Scientist: The surface this nanobody covers is a few strands, the end of a helix and the neighboring loops of an S4 domain-containing protein from Aneurinibacillus thermoaerophilus.

The target sequence is: MNILAVLTQTGMCPTHGEARRMVFQGAVKVDKELTNNPDLRLQDGIYEVSVGIKKNCILKICGGQLASFFPRKAGR

The starting nanobody is: QVQLVESGGGLVQAGGSLRLSCTASGYTGPFNLMAWYRQAPGKERELVAAIVRGGLAGYADSVKGRFTISRDNTKNTVSLQMDSLKPEDTAVYYCNADKNWSTDDPDFDFWGQGTQVTVSS

This is the structural model for those sequences.
Amino acid sequence: MNILAVLTQTGMCPTHGEARRMVFQGAVKVDKELTNNPDLRLQDGIYEVSVGIKKNCILKICGGQLASFFPRKAGR
Amino acid sequence: QVQLVESGGGLVQAGGSLRLSCTASGYTGPFNLMAWYRQAPGKERELVAAIVRGGLAGYADSVKGRFTISRDNTKNTVSLQMDSLKPEDTAVYYCNADKNWSTDDPDFDFWGQGTQVTVSS
């Protein structure tokens, strides 16, 4: 599943264009590792995805689609 | 001014069902993220279920298969159908609505006052 689709379908980025900008600027991490590749594809599995320091979730990809997510808010 | 109002809590026997509802007022657009949290006495508040604007839902492992979250974006309402209730589900349940994934920002991240759910054995 493409990283930009992940960011928009979770609502962590409001638009595909903003998702692309955040990835290019180095604001996006997958399993705490920075990615600057907007063409990154995630295989099926469970990932921690973050945008900046405040937006974080655990998500599951199944059959190439988001199957579930679990938001992680600071102080919660 | 955004206000969240929960309803549907109460006392129920184990194995029973309740439906919680939460309606947001003072904001006309759909929230990006809506959720239910709960807090039992002596425990930290925990996420129960969340649903994004597009309908993707996520659940805590302890409630999967028993609870169903849903939302109505035209009414700014989020609901939690709770089936097969257990005594360990006893808690205050809080509605949460977030405009843009903003943590601890009172202009974007809103909380209801909570509704008590009590499950007797």

Colleague: Numbering runs sequentially along each chain, with no antibody scheme. All structures and effects on binding here are computed, not measured.

Scientist: Take the binder's G54S, in CDR2. The glycine has no steady contact with the target. What does serine do?

Colleague: Computed binding is about unchanged, so the starting design remains the running best. The serine only grazes target Q9, and a framework contact from binder W111 to target R76 disappears.

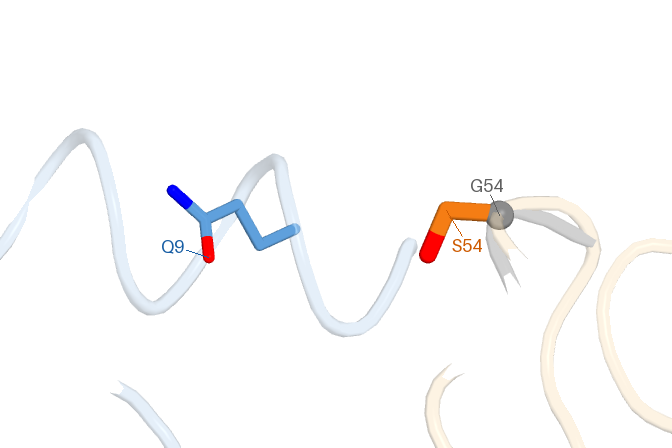
G54S near target Q9, with the old side chain gray, the new one orange and the target blue, as in every close-up. Each close-up shows one of several predicted models, with close polar atoms joined by dashes; the text goes by what most predictions agree on, which may be fewer bonds.

Scientist: What about I51L, where the CDR2 isoleucine just brushes target F69?

Colleague: It comes out behind in the prediction, with no reliable placement on the target. So faint a contact explains little; isoleucine's branching may instead help support CDR2.

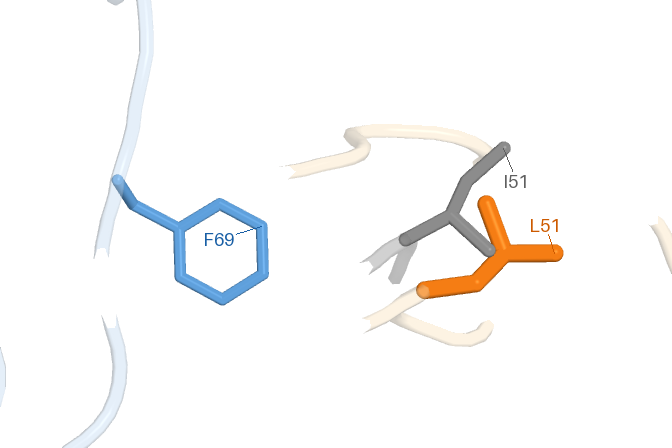
I51L beside target F69.

Scientist: And L56D+Y59F? In CDR2, L56 lies against target L66 and F69, while Y59 skims target F69 and F70.

Colleague: The pair is a predicted loss, and the binding position becomes uncertain. Putting a charge against hydrophobic side chains is plausibly costly, but the lost tyrosine hydroxyl could also matter.

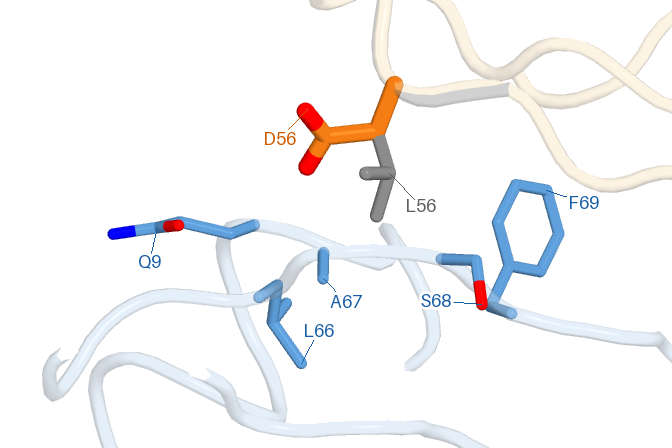
L56D overlaid on the earlier pose, with target Q9 and L66 through F69.

Scientist: In CDR3, D98 forms a salt bridge with target K73. How does D98Y fare?

Colleague: It is predicted to weaken binding, and no dependable complex emerges. Tyrosine removes the charge and adds a bulky ring, and either could be responsible.

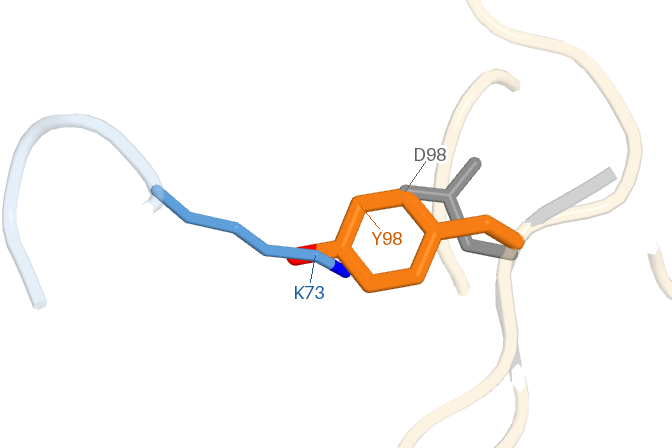
D98Y overlaid on the earlier pose, with target K73.

Scientist: Consider N32V+T103Q. N32, in CDR1, touches target G11 and hydrogen-bonds to its backbone. T103, in CDR3, rests against target K73 and A74.

Colleague: Computed binding goes up, making this the running best. V32 keeps the G11 contact without the hydrogen bond. The longer Q103 hydrogen-bonds to the backbone of target K54, R72 and A74 and leans on K54 and K73. Either a nonpolar cover for G11 or that extra reach could help.

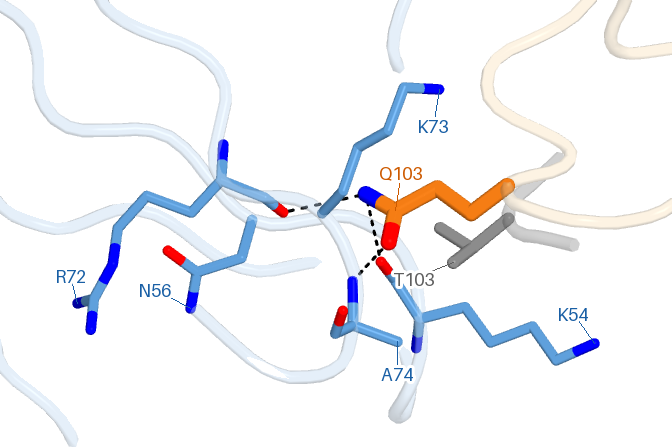
T103Q among target K54, N56, R72, K73 and A74.

Scientist: What happens with A57T? That CDR2 alanine lightly touches target A67, S68 and F69.

Colleague: It is a predicted gain and is carried forward. Threonine makes the same faint contacts, so they don't explain it. Its preference for extended backbone might steady CDR2 beside the target strand.

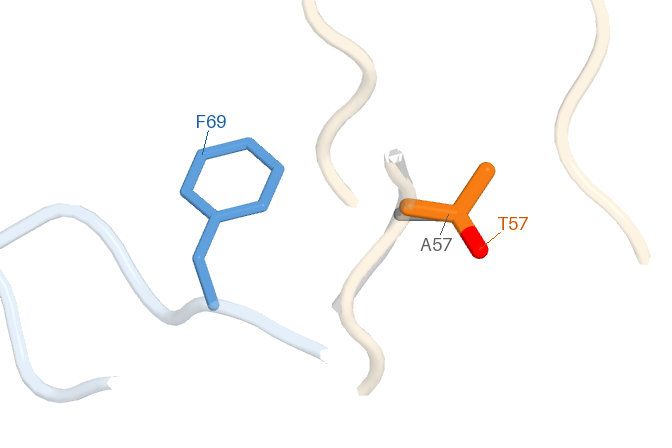
A57T beside target F69.

Scientist: How about V32D+S102D? V32 sits on target G11, and S102, in CDR3, grazes target K73.

Colleague: The predicted loss is large, and the binder finds no convincing placement. Two new carboxylates may be expensive to pull out of water, even near target lysines, but their effects can't be separated.

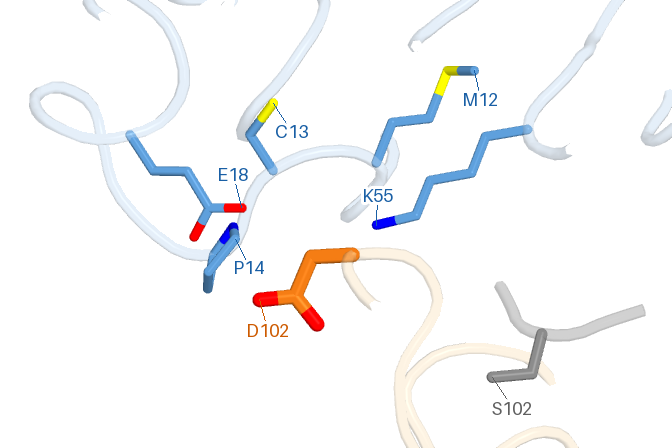
S102D overlaid on the earlier pose, with target M12, C13, P14, E18 and K55.

Scientist: Q103T restores the original residue where glutamine bonds to the backbone of target K54, R72 and A74. Does that matter?

Colleague: The prediction hardly moves, and Q103 stays. Threonine rests on target K73 and A74 without those bonds, while binder T57 gains a backbone-to-backbone hydrogen bond with target F69. Glutamine seems dispensable here, which hints that N32V contributes to the earlier pair's gain.

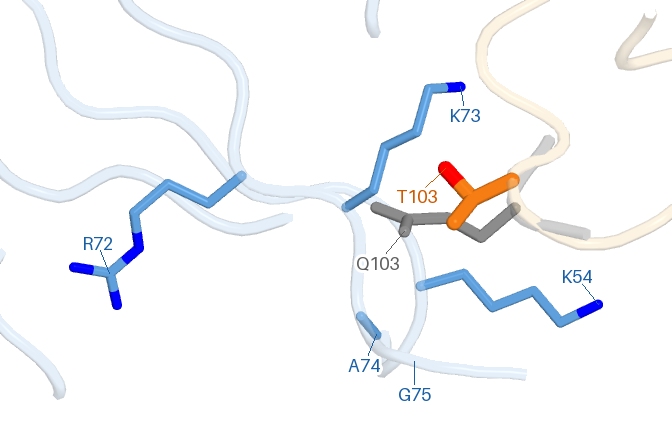
Q103T with target K54 and R72 through G75.

Scientist: Then W101I, in CDR3. The tryptophan hydrogen-bonds to the backbone of target T10 and contacts T10, M12, K55, C57, F69 and P71. What follows?

Colleague: Computed binding goes down sharply, leaving no trustworthy arrangement of the complex. Isoleucine is hydrophobic too, but it lacks the broad ring and its hydrogen-bond donor, so it probably cannot bridge those separate stretches of the target.

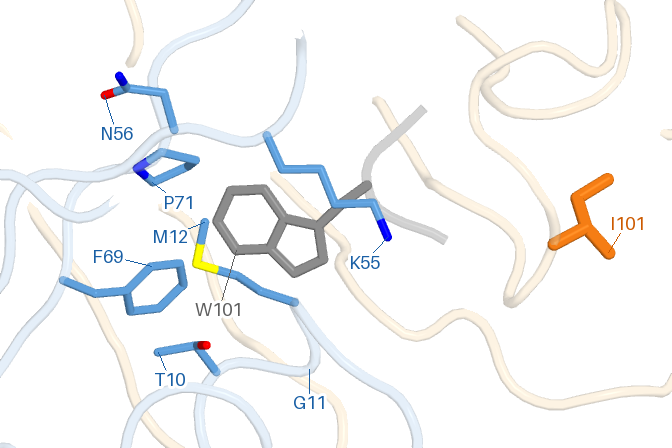
W101I overlaid on the earlier pose, with target T10, G11, M12, K55, N56, F69 and P71.

Scientist: What of P30S+G54S? Neither P30, in CDR1, nor G54 makes a lasting target contact.

Colleague: This variant comes out ahead in the prediction and becomes the running best. S54 hydrogen-bonds to the backbone of target Q9, while S30 makes no steady contact. The bond may help, but G54S alone is neutral in the starting design, so removing the proline or the intervening mutations could matter too.

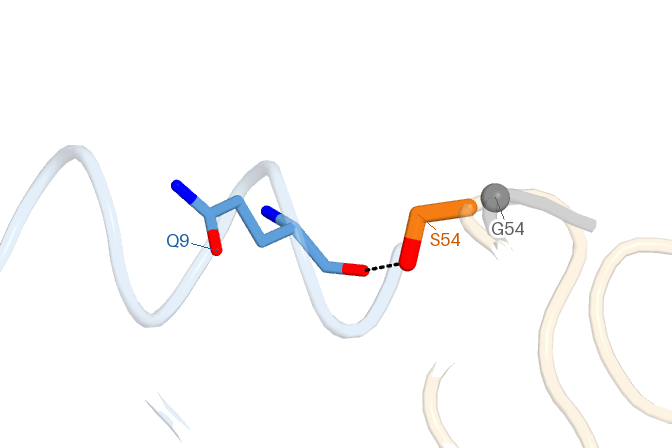
G54S beside target Q9.

Scientist: In CDR1, L33 nestles against target F69 and P71. What does L33M give?

Colleague: There is no real predicted change, so leucine stays. Methionine covers the same two residues, apparently an even hydrophobic trade, and binder S54 picks up close contact with target Q9.

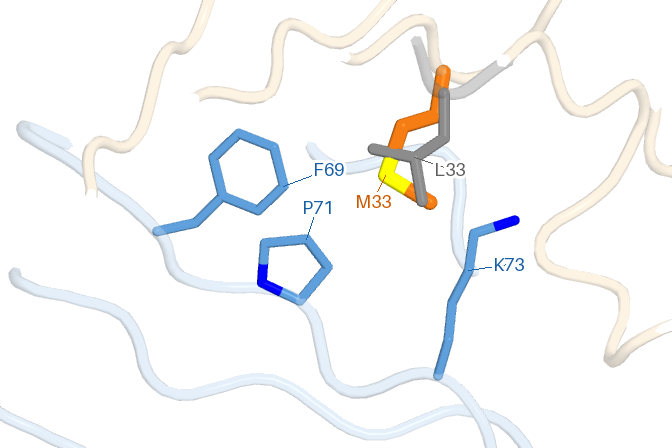
L33M with target F69, P71 and K73.

Scientist: And D107E, at a CDR3 position with no steady hold on the target?

Colleague: It is computed to be about neutral and is not kept. Glutamate preserves the charge and has no steady partner either, though binder W101 adds a contact with target G11.

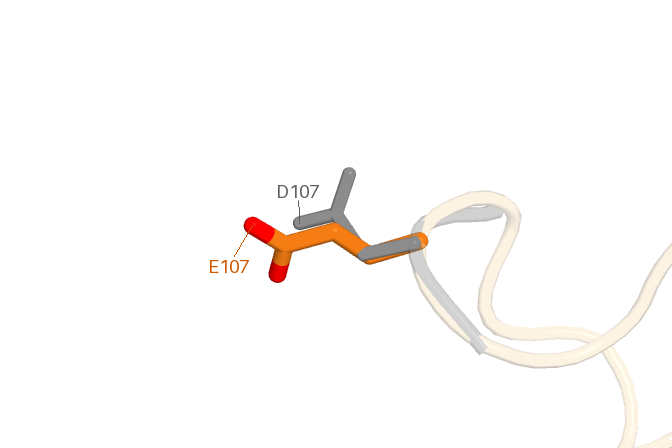
D107E, with no target residue close enough to be drawn.

Scientist: D109, also in CDR3, has a salt bridge with target K73. What is the effect of D109V?

Colleague: It is predicted to strengthen binding and joins the running best. Valine has no steady target contact. Target K73 also loses its salt bridge with binder D98 and its contact with framework Y37, while binder W101 gains contact with target G11. The contacts don't clearly explain the gain. Perhaps those bridges barely repay the cost of shedding water; their loss also suggests that bulk matters in D98Y.

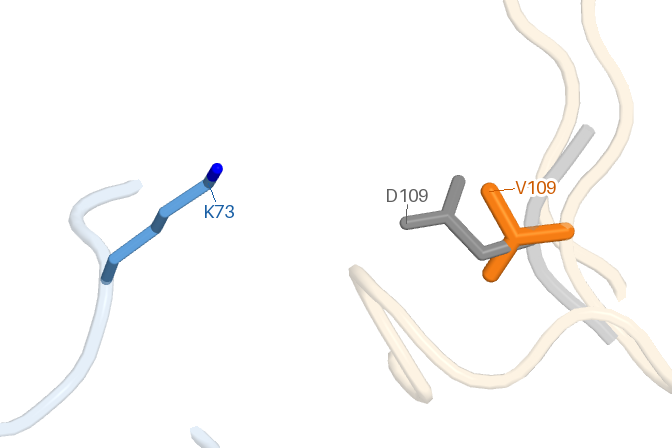
D109V with target K73.

Scientist: A50, in CDR2, sits against target F69 and P71. How does A50W do?

Colleague: It comes out far behind in the prediction. The tryptophan touches target F69, F70 and P71 and hydrogen-bonds to the F69 backbone. However, binder T57 loses its backbone bond to F69, binder L56 leaves target S68, and binder W101 trades target G11 for T10. The large ring probably pries apart an already close fit.

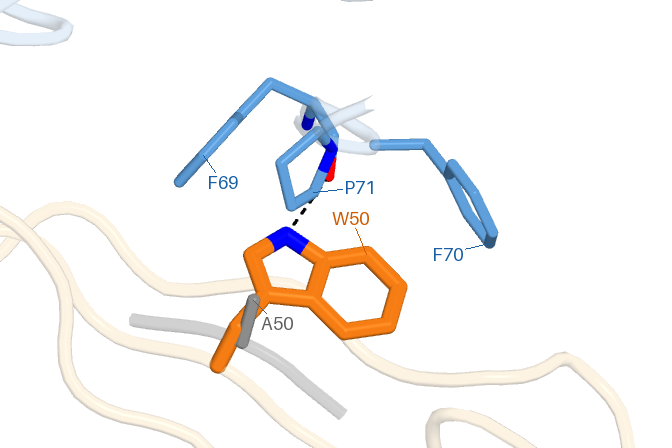
A50W against target F69, F70 and P71.

Scientist: What does I51L do in the present background, where isoleucine still only skims target F69?

Colleague: Again it is computed to be unfavorable. Leucine makes the same marginal contact, so an effect on the binder's own structure is the likelier reason.

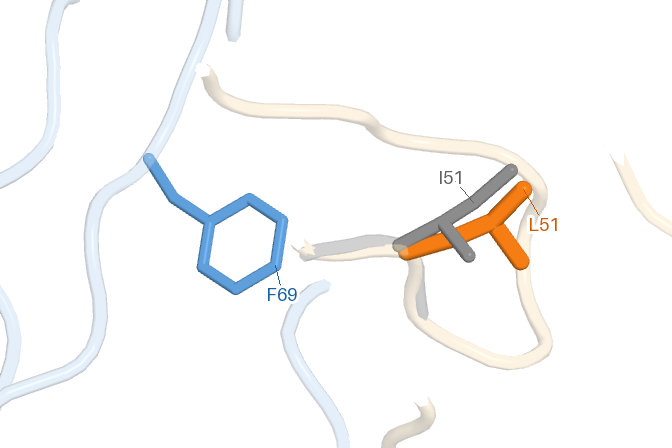
I51L next to target F69.

Scientist: Take G58A+Q103S. G58, in CDR2, brushes target F69 and F70, and Q103 bonds to the backbone of target K54 and R72. What results?

Colleague: A large predicted loss, with the binder shifting position. A58 presses on target S68 and F69, and S103 only grazes target P71 and K73. Binder N100, W101 and D105 gain contacts with target K55, F70 and K54 respectively, but binder L47 loses target P71, and binder A50 loses both F69 and P71. Since threonine is tolerated at binder position 103, crowding by the new methyl at 58 is a reasonable suspect, though unproven.

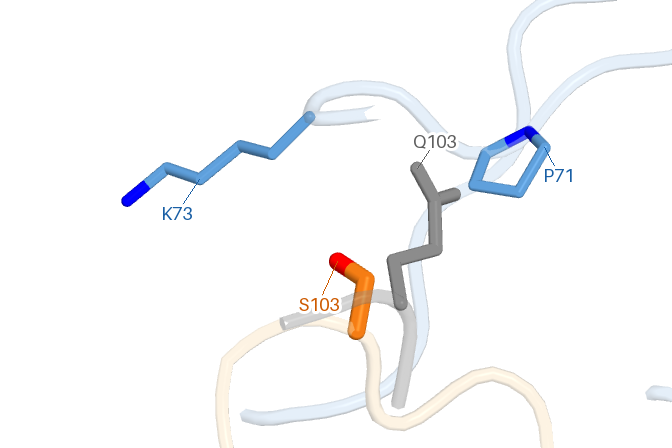
Q103S near target P71 and K73, with the earlier binder overlaid on the new pose.

Scientist: And L33M in the design carrying D109V, where leucine contacts only target F69?

Colleague: Here computed binding goes up, and methionine is kept. It reaches both target F69 and P71, and binder W101 adds target N56. The flexible side chain may recover a P71 contact that leucine makes in the earlier background, which would explain why the swap is neutral there.

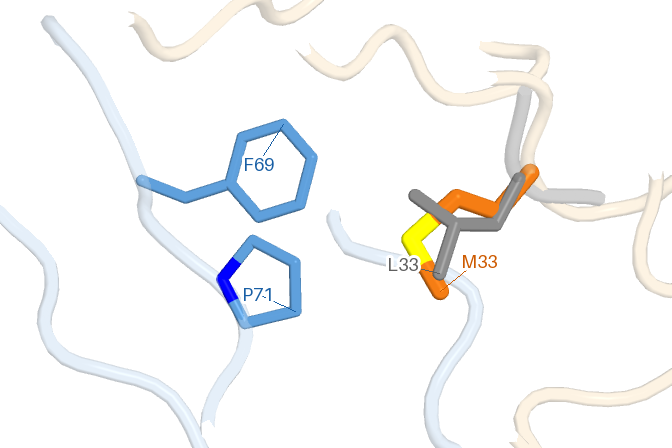
L33M against target F69 and P71.

Scientist: Which design is best overall?

Colleague: That one, carrying P30S+N32V+L33M+G54S+A57T+T103Q+D109V. It comes out far ahead of the start in the prediction, with a confidently modelled interface.

Its sequence is: QVQLVESGGGLVQAGGSLRLSCTASGYTGSFVMMAWYRQAPGKERELVAAIVRSGLTGYADSVKGRFTISRDNTKNTVSLQMDSLKPEDTAVYYCNADKNWSQDDPDFVFWGQGTQVTVSS

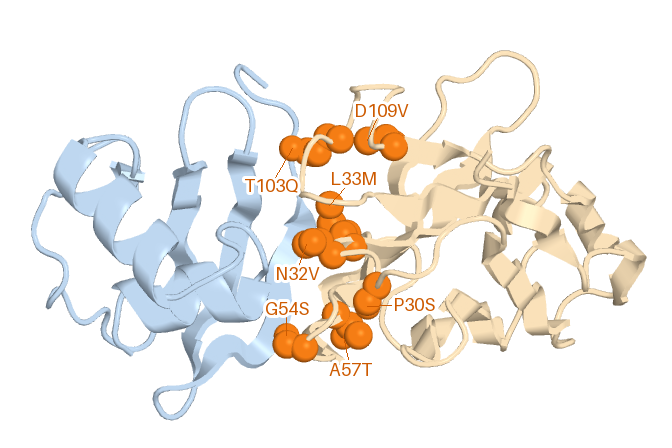
The final complex, with the target pale blue, the binder pale orange and the side chains that differ from the start as orange spheres.

Scientist: So what does this target want from a binder?

Colleague: The predictions favor a close hydrophobic fit around target F69, F70 and P71. Binder M33, L47, A50, V52, L56 and A60 supply it, with a small side chain at 50 and a flexible one at 33. Binder W101 links that patch to target T10, G11, M12 and K55 through C57, and seems to need its broad ring and hydrogen-bond donor. Binder V32 covers target G11.

The modelled hydrogen bonds go to target backbone: binder S54 to Q9, T57 to F69, W101 to T10, and Q103 to K54 and R72, although threonine serves about as well at 103. Salt bridges to target K73 appear unnecessary, and valine is favored over aspartate at binder position 109.

The predictions argue against shrinking binder W101, placing large rings at binder positions 50 or 98, and swapping I51 for leucine. More tentatively, since these come from paired mutations, they favor keeping G58 and avoiding aspartate at binder positions 32, 56 and 102.